# Exploring an antibody Fv against a bacterial response regulator

The target, a bacterial response regulator: MHNPEKKILAVVADLFFSVKIAETAKKAGIALEFVTNGEAVMGKAKDGPCLIIFDLNFDAVEPLRLLRELKADTETRDISLLGYLSHVQADLKREAEATGCDAVMARSAFSMNLPQILKRHAGIP

The starting Fv: VH: QVQLKESGPDLVQPSQTLSLTCTVSGFSLDPEYAHWVRQPPGKGLEWVGTLIWVDFPYYNSALKSRLSISRDTSKNQVFLKLSSLETEDTAMYYCTRRLRGGGNNKTLEYWGQGTSVTVSS VL: DIQMTQTTSSLSASLGDRVTFSCRASQDILSGLNWYQQKPDGTVKLLIFYTKELGSGVPSRFSGSGSGTDYSLTIANLEQEDFATYFCQQSLSNKLTFGSGTKLEIK

Computed backbone of the complex, before any changes:
Amino acid sequence: MHNPEKKILAVVADLFFSVKIAETAKKAGIALEFVTNGEAVMGKAKDGPCLIIFDLNFDAVEPLRLLRELKADTETRDISLLGYLSHVQADLKREAEATGCDAVMARSAFSMNLPQILKRHAGIP
Amino acid sequence: QVQLKESGPDLVQPSQTLSLTCTVSGFSLDPEYAHWVRQPPGKGLEWVGTLIWVDFPYYNSALKSRLSISRDTSKNQVFLKLSSLETEDTAMYYCTRRLRGGGNNKTLEYWGQGTSVTVSS
Amino acid sequence: DIQMTQTTSSLSASLGDRVTFSCRASQDILSGLNWYQQKPDGTVKLLIFYTKELGSGVPSRFSGSGSGTDYSLTIANLEQEDFATYFCQQSLSNKLTFGSGTKLEIK
């Protein structure tokens, strides 16, 4: 079984959330890597991160396609996938959920729960 | 051994609120997922809702306006509350969990024996 | 939402028979398909997850197959305890959905 250092991947390019996620991970001592090249996501996922976070509005990486690929691959299908979006994007939310995203949150809920999300996936109380 | 046990009233009246408790023994709660599933008499299984990670709920859209699922990790308990009961809410109610690491997070590996709830005037 | 269809509501078979259950999803579920057995007393047990992986303690006479939208459960050499109701469930979406179930009865 591959069990890395409880690393988290963030497929996020937005400056505000990139800073917020990085600061939260640093305060918690959690290994975090940002991935902004869609082609790199599958390779990084095969290293066995405990969570992948997607900005579902990061269109350049085609997040829905990546969600589908991650769920189709036996090496990555068990990785927890979290996506966040604007609360008014009901169609995108439904599509992400149907494509296999394990949790889809409005930005406000993601921001509010971010420390707990990171800590629970990294196994920190 | 890991066991799940549902408890609550077996007979309730329409318009009341159903309150069910799922108690886990033999292991502390898995922080990732807790589910409720129900089965009306003579019918199939229907997912009620799920708590994930930080007590973030996902609810069956048909029940969402009346439904609350929560937990108390210090007591290894998960709760279901369903308000404004209708006779159609009569069912066997199961709590289910995924308690192993790895594998599909939406695989219902452990099931309680179920608790029968009748909604009748 | 992803709909799961089990068009056969019941099957009849004898001890020692081989039977196959069918399940269809309304969209590609990427092999995220589970099978559950419900005994007459209401007890539910995971049989198969991710299309073909056996659950804990499940005998090898149970097997699963399929891809895309079409999936099957097969029981070889039926035993007395196998007469039960079988449900499929898609495990791709967080909004879980089940087929309506197929009851296996003694012929």

Residues are numbered sequentially along each chain, without an antibody numbering scheme. All the structures and binding effects here came from computation, and none from measurement.

Let's begin with the site. On the target, strand residues L51, L82, A103 and M105 formed a hydrophobic patch, bordered by a helix carrying N113, Q116, I117 and R120. Heavy-chain CDR-H2 sat here. The light chain lay against the target's R68, K71 and A72 and its loop residues R77 and G100, while both chains reached target D102. The starting design served as the first lead.

## Heavy-chain P31Y, Y33I and G102D

In CDR-H1, P31 rested against target R120 and Y33 had no lasting contact; G102, in CDR-H3, grazed target D78. The complex carrying these mutations was predicted to be far looser than with the current lead. No reliable pose emerged. Crowding at R120 or an acid near D78 might have contributed, but the changes could not be separated.

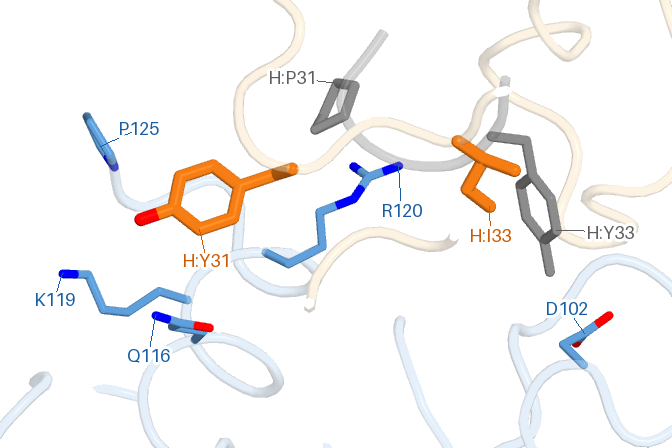
Heavy-chain P31Y and Y33I with target D102, Q116, K119, R120 and P125, showing old side chains in gray, new ones in orange and target residues in blue. Here and below, any dashes link polar atoms that lie close in one sampled model; only those that persist from model to model count as bonds in the text.

## Heavy-chain E32R and Y58F, light-chain Y50E

Heavy-chain E32 brushed target S80, and Y58 packed against target E97 and hydrogen-bonded to the V104 backbone. Light-chain Y50 leaned on target R77. These mutations greatly weakened predicted binding. The variant could not be placed with confidence, leaving the reversed charge, the missing hydroxyl and the lost ring all as suspects.

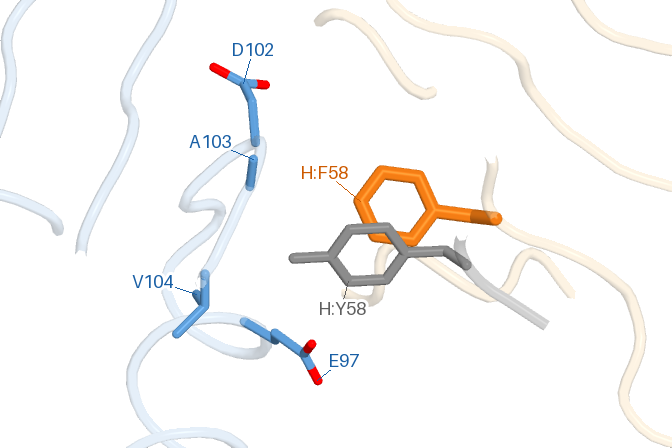
Heavy-chain Y58F with target E97, D102, A103 and V104.

## Heavy-chain G102R

This glycine only skimmed target D78. For this binder, G102R was computed to be roughly neutral. Although arginine can pair with aspartate, it found no steady partner, which may explain the result. Light-chain Y50 picked up contact with D78, and the lead stayed unchanged.

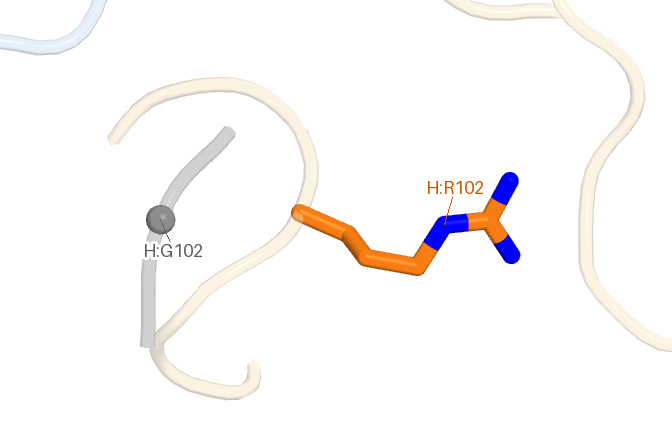
Heavy-chain G102R, with the old binder laid onto the new pose and no target residue near enough to draw.

## Light-chain L30M

L30, in CDR-L1, lay against target R68, K71 and A72. The L30M variant was a worse predicted binder than the current lead. Methionine kept R68 and K71 but lost A72, while light-chain Y50 again reached target D78. Branched leucine probably fitted this helix surface better than a flexible, unbranched chain.

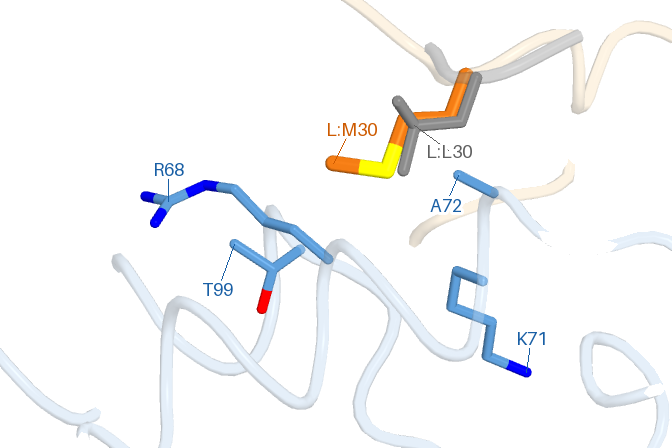
Light-chain L30M with target R68, K71, A72 and T99.

## Heavy-chain Y58I and G103S, light-chain L92V

Heavy-chain Y58 met target E97 and V104, G103 grazed target D78, and light-chain L92 nestled against target K71, T99 and G100. According to the prediction, these mutations made the binder worse at holding the target.

Isoleucine lost the V104 hydrogen bond, serine still only grazed D78, and valine merely skimmed target residues 97 to 100. The shorter side chains at 58 and 92 plausibly gave up more than a new bond from heavy-chain N105 to target D102 repaid.

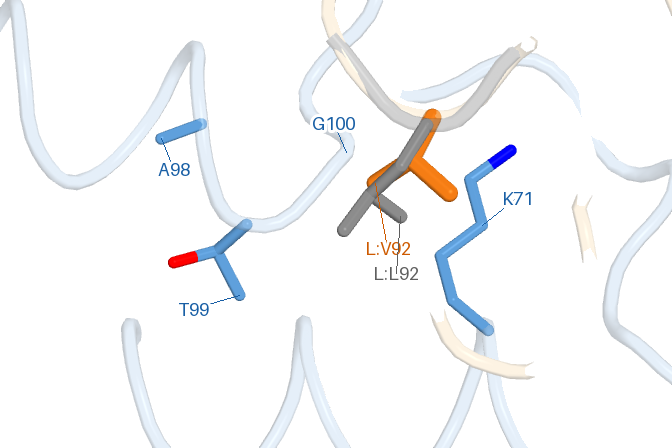
Light-chain L92V with target K71, A98, T99 and G100.

## Heavy-chain V54D and Y58R, light-chain N94R

Heavy-chain V54 packed against target N113 and Q116, with Y58 at target E97 and V104. Light-chain N94 touched target D102 and hydrogen-bonded to its backbone. The modelled complex was likely much looser than with the current lead. It had no dependable pose. Charges are costly to bury without partners, a possible explanation that singles out none of the mutations.

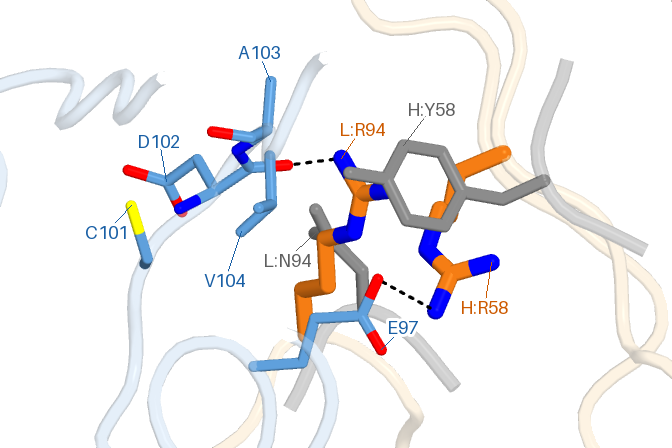
Light-chain N94R and heavy-chain Y58R with target E97, C101, D102, A103 and V104.

## Heavy-chain G103L, light-chain L92A and K95N

Heavy-chain G103 and light-chain K95 made glancing contact with target D78 and E97, respectively, while light-chain L92 covered target K71, T99 and G100. This combination sharply weakened computed binding.

The pose shifted. The new leucine met K71, alanine made a backbone hydrogen bond to target A98, and asparagine had no steady contact. Polar bonds formed elsewhere, but heavy-chain W53 left target M105 and Y58 left E97. Losing L92's packing may have let the binder slide.

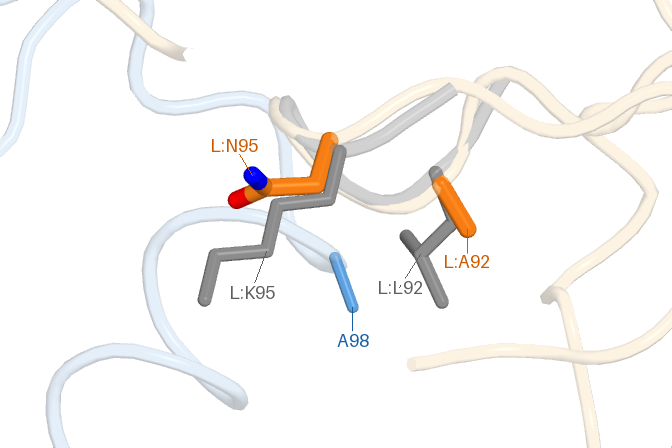
Light-chain L92A and K95N with target A98, the old binder laid onto the new pose.

## Heavy-chain P31G and L99N

P31 sat against target R120, and L99, in CDR-H3, had no lasting contact. For this binder, the pair was predicted to help binding, and the variant became the lead.

Glycine just brushed target R120 and I124, and asparagine stayed clear of the target. Heavy-chain D55, however, gained a salt bridge to R120, W53 bonded to the target I117 backbone, and light-chain Y50 met target D78. Heavy-chain contacts with M105 through W53 and E97 through Y58 were lost. Removing the rigid proline may have let the loops resettle, though L99N could also have mattered.

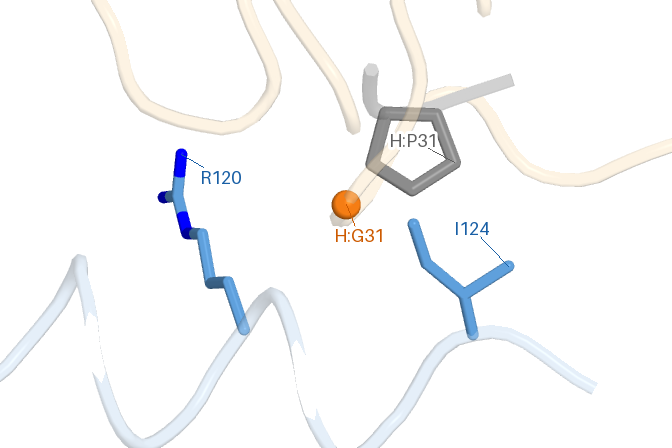
Heavy-chain P31G with target R120 and I124.

## Heavy-chain G103R and K106R, light-chain G32H

Heavy-chain G103 grazed target D78, and K106 formed a salt bridge with target D102, close to the like charge of target K71. Light-chain G32 had no steady contact. This variant was a better predicted binder than the current lead, and replaced it.

Both arginines kept their predecessors' contacts. Histidine packed against K71 and hydrogen-bonded to its backbone, and heavy-chain Y33 bonded to D102. Filling the space beside K71 is an appealing explanation, but G32H was never tested alone.

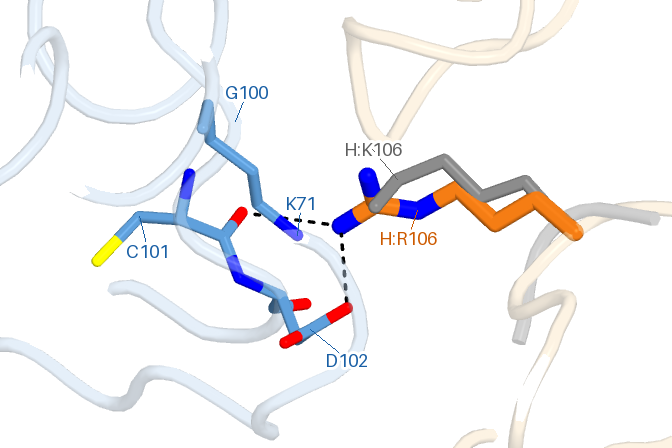
Heavy-chain K106R with target K71, G100, C101 and D102.

## Heavy-chain N104R

N104, in CDR-H3, made only light contact with target D78. According to the prediction, N104R left the binder far worse at holding the target. No trustworthy pose was found. So slight a contact does not explain this; perhaps the asparagine helped shape the loop.

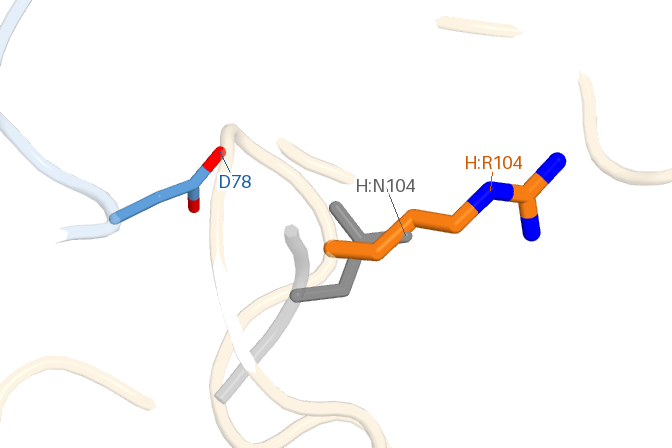
Heavy-chain N104R with target D78, the variant laid onto the earlier design's pose.

## Heavy-chain W53Y

In the current lead, W53 packed against target L51, L82, I117 and H121. The complex bearing W53Y was predicted to be far looser. With this single mutation, the binder no longer had a convincing pose. Tyrosine is aromatic too, but its smaller ring and polar hydroxyl probably could not replace tryptophan's broad face on this hydrophobic patch.

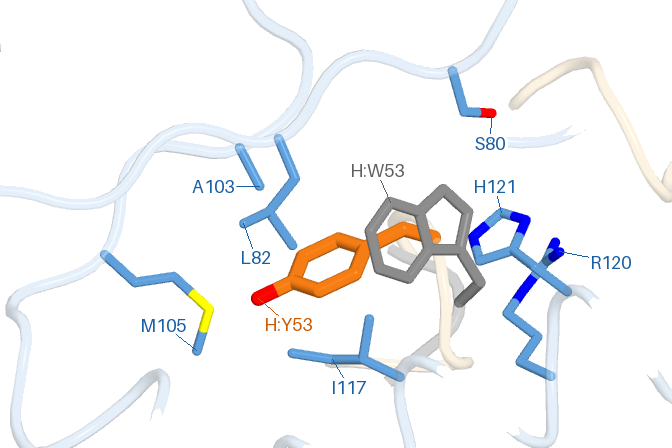
Heavy-chain W53Y with target S80, L82, A103, M105, I117, R120 and H121.

## Heavy-chain V54F

Next door, V54 now lay against target Q116 and I117. V54F strengthened predicted binding and was carried forward. Phenylalanine kept those contacts and added target L82, M105 and N113, likely burying hydrophobic surface beyond valine's reach. Meanwhile, heavy-chain N105 replaced Y33 as a hydrogen-bond partner of target D102.

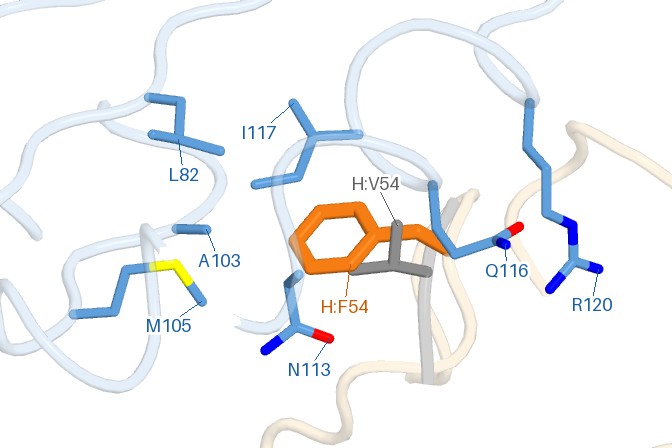
Heavy-chain V54F with target L82, A103, M105, N113, Q116, I117 and R120.

## Heavy-chain D30T and G31N, light-chain N94A

Heavy-chain D30 formed a salt bridge with target R120, and G31 brushed target R120 and A122. Light-chain N94 touched target E97 and D102, bonding to the latter's backbone. These mutations were computed to hinder binding severely. The pose became uncertain. Threonine lacks the charge for the bridge and alanine has no polar side chain, so either could have mattered, as could added bulk at 31.

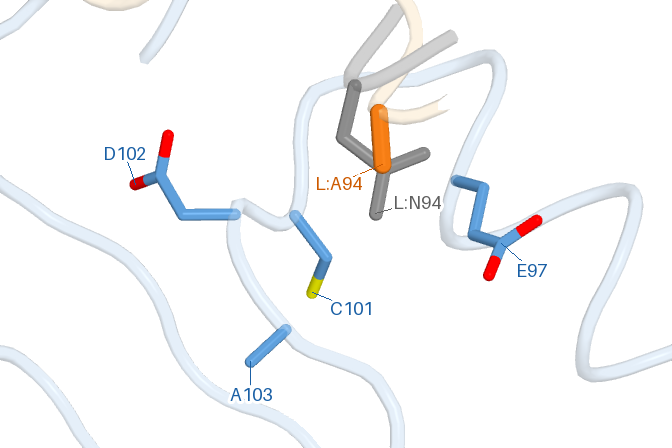
Light-chain N94A with target E97, C101, D102 and A103.

## Heavy-chain S28P and F56Y

S28 had no steady contact, while F56 rested on target M105. The variant was about as good a predicted binder as the current lead, which was retained. Proline stayed off the target and tyrosine still covered M105, suggesting that the ring was what counted. New heavy-chain contacts with target S80, I124 and D78 brought no evident advantage.

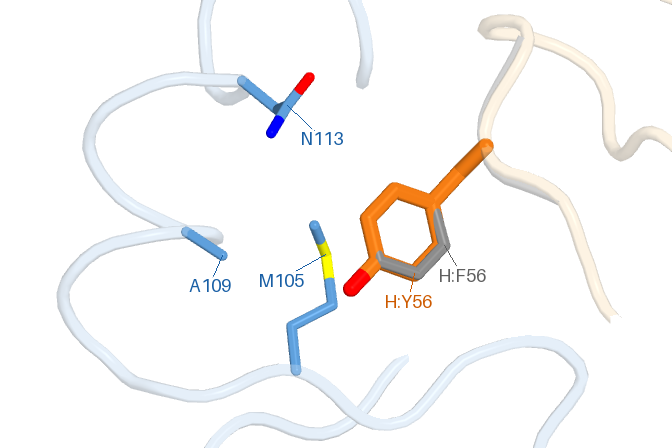
Heavy-chain F56Y with target M105, A109 and N113.

## Heavy-chain Y58H, light-chain N94F

Heavy-chain Y58 packed against target A103 and bonded to the V104 backbone; light-chain N94 met target E97 and bonded to the D102 backbone. According to the prediction, these mutations made the binder worse at holding the target.

Histidine bonded to the D102 backbone instead of V104, phenylalanine kept only E97, and heavy-chain Y33 took over N105's bond to D102. The original residues probably matched this stretch of backbone better, though their shares are unknown.

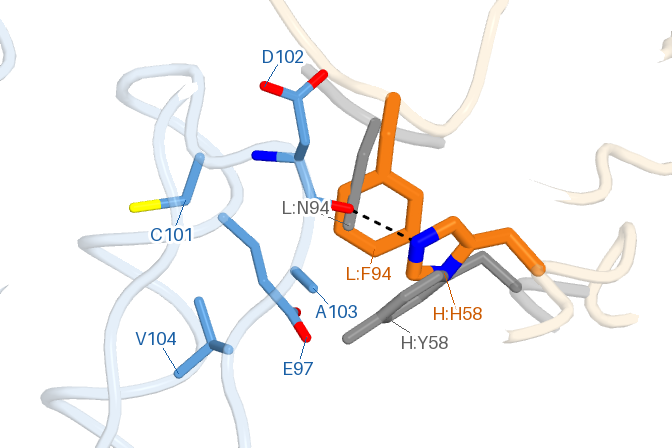
Light-chain N94F and heavy-chain Y58H with target E97, C101, D102, A103 and V104.

## Heavy-chain I52V and R98N

I52 skimmed target D102 and A103, and R98 hydrogen-bonded to the backbone of target P125. The modelled complex was likely about as tight as with the current lead, so neither mutation was kept. Valine still brushed D102, and asparagine lost the bond. That bond may have been dispensable, or offset by new ones from heavy-chain G102 and R103 to target S80, G48 and P49.

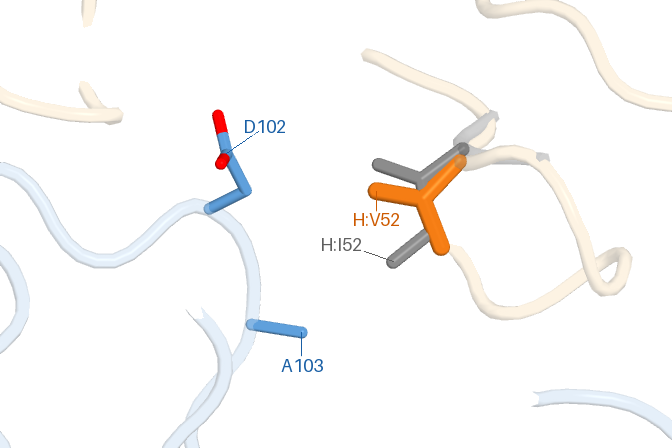
Heavy-chain I52V with target D102 and A103.

## What this target wants from a binder

The best design overall carried heavy-chain P31G, V54F, L99N, G103R and K106R, plus light-chain G32H. It was predicted to bind far better than the start, with a confidently modelled interface.

Its sequence: VH: QVQLKESGPDLVQPSQTLSLTCTVSGFSLDGEYAHWVRQPPGKGLEWVGTLIWFDFPYYNSALKSRLSISRDTSKNQVFLKLSSLETEDTAMYYCTRRNRGGRNNRTLEYWGQGTSVTVSS VL: DIQMTQTTSSLSASLGDRVTFSCRASQDILSHLNWYQQKPDGTVKLLIFYTKELGSGVPSRFSGSGSGTDYSLTIANLEQEDFATYFCQQSLSNKLTFGSGTKLEIK

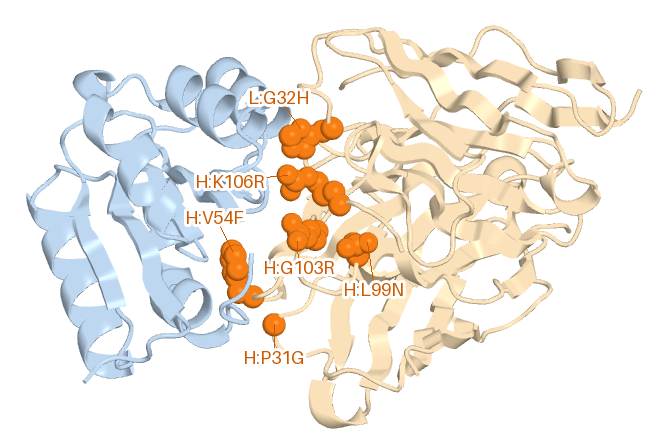
The whole final complex, with the target in pale blue, the binder in pale orange and side chains that differ from the start as orange spheres.

So what did the predictions favor? Above all, they favored large aromatics on the target's hydrophobic patch: heavy-chain tryptophan at 53 and phenylalanine at 54, each supported by a single mutation, with phenylalanine or tyrosine at 56. On the light chain, they preferred leucine at 30, against the target helix bearing K71.

The remaining preferences rested on combined mutations and were less certain. They included heavy-chain glycine at 31, acids at 30 and 55 facing target R120, and a basic residue at 106 facing target D102. Light-chain H32 and L92 covered target K71, while heavy-chain Y58 and light-chain N94 supplied hydrogen bonds to the target backbone.

The predictions argued against tyrosine at heavy-chain 53, methionine at light-chain 30 and, more tentatively, shortening light-chain L92 or replacing heavy-chain Y58 or light-chain N94. They also discouraged adding arginine simply because target D78 was nearby: alone, it made little computed difference at heavy-chain 102 and was very costly at 104.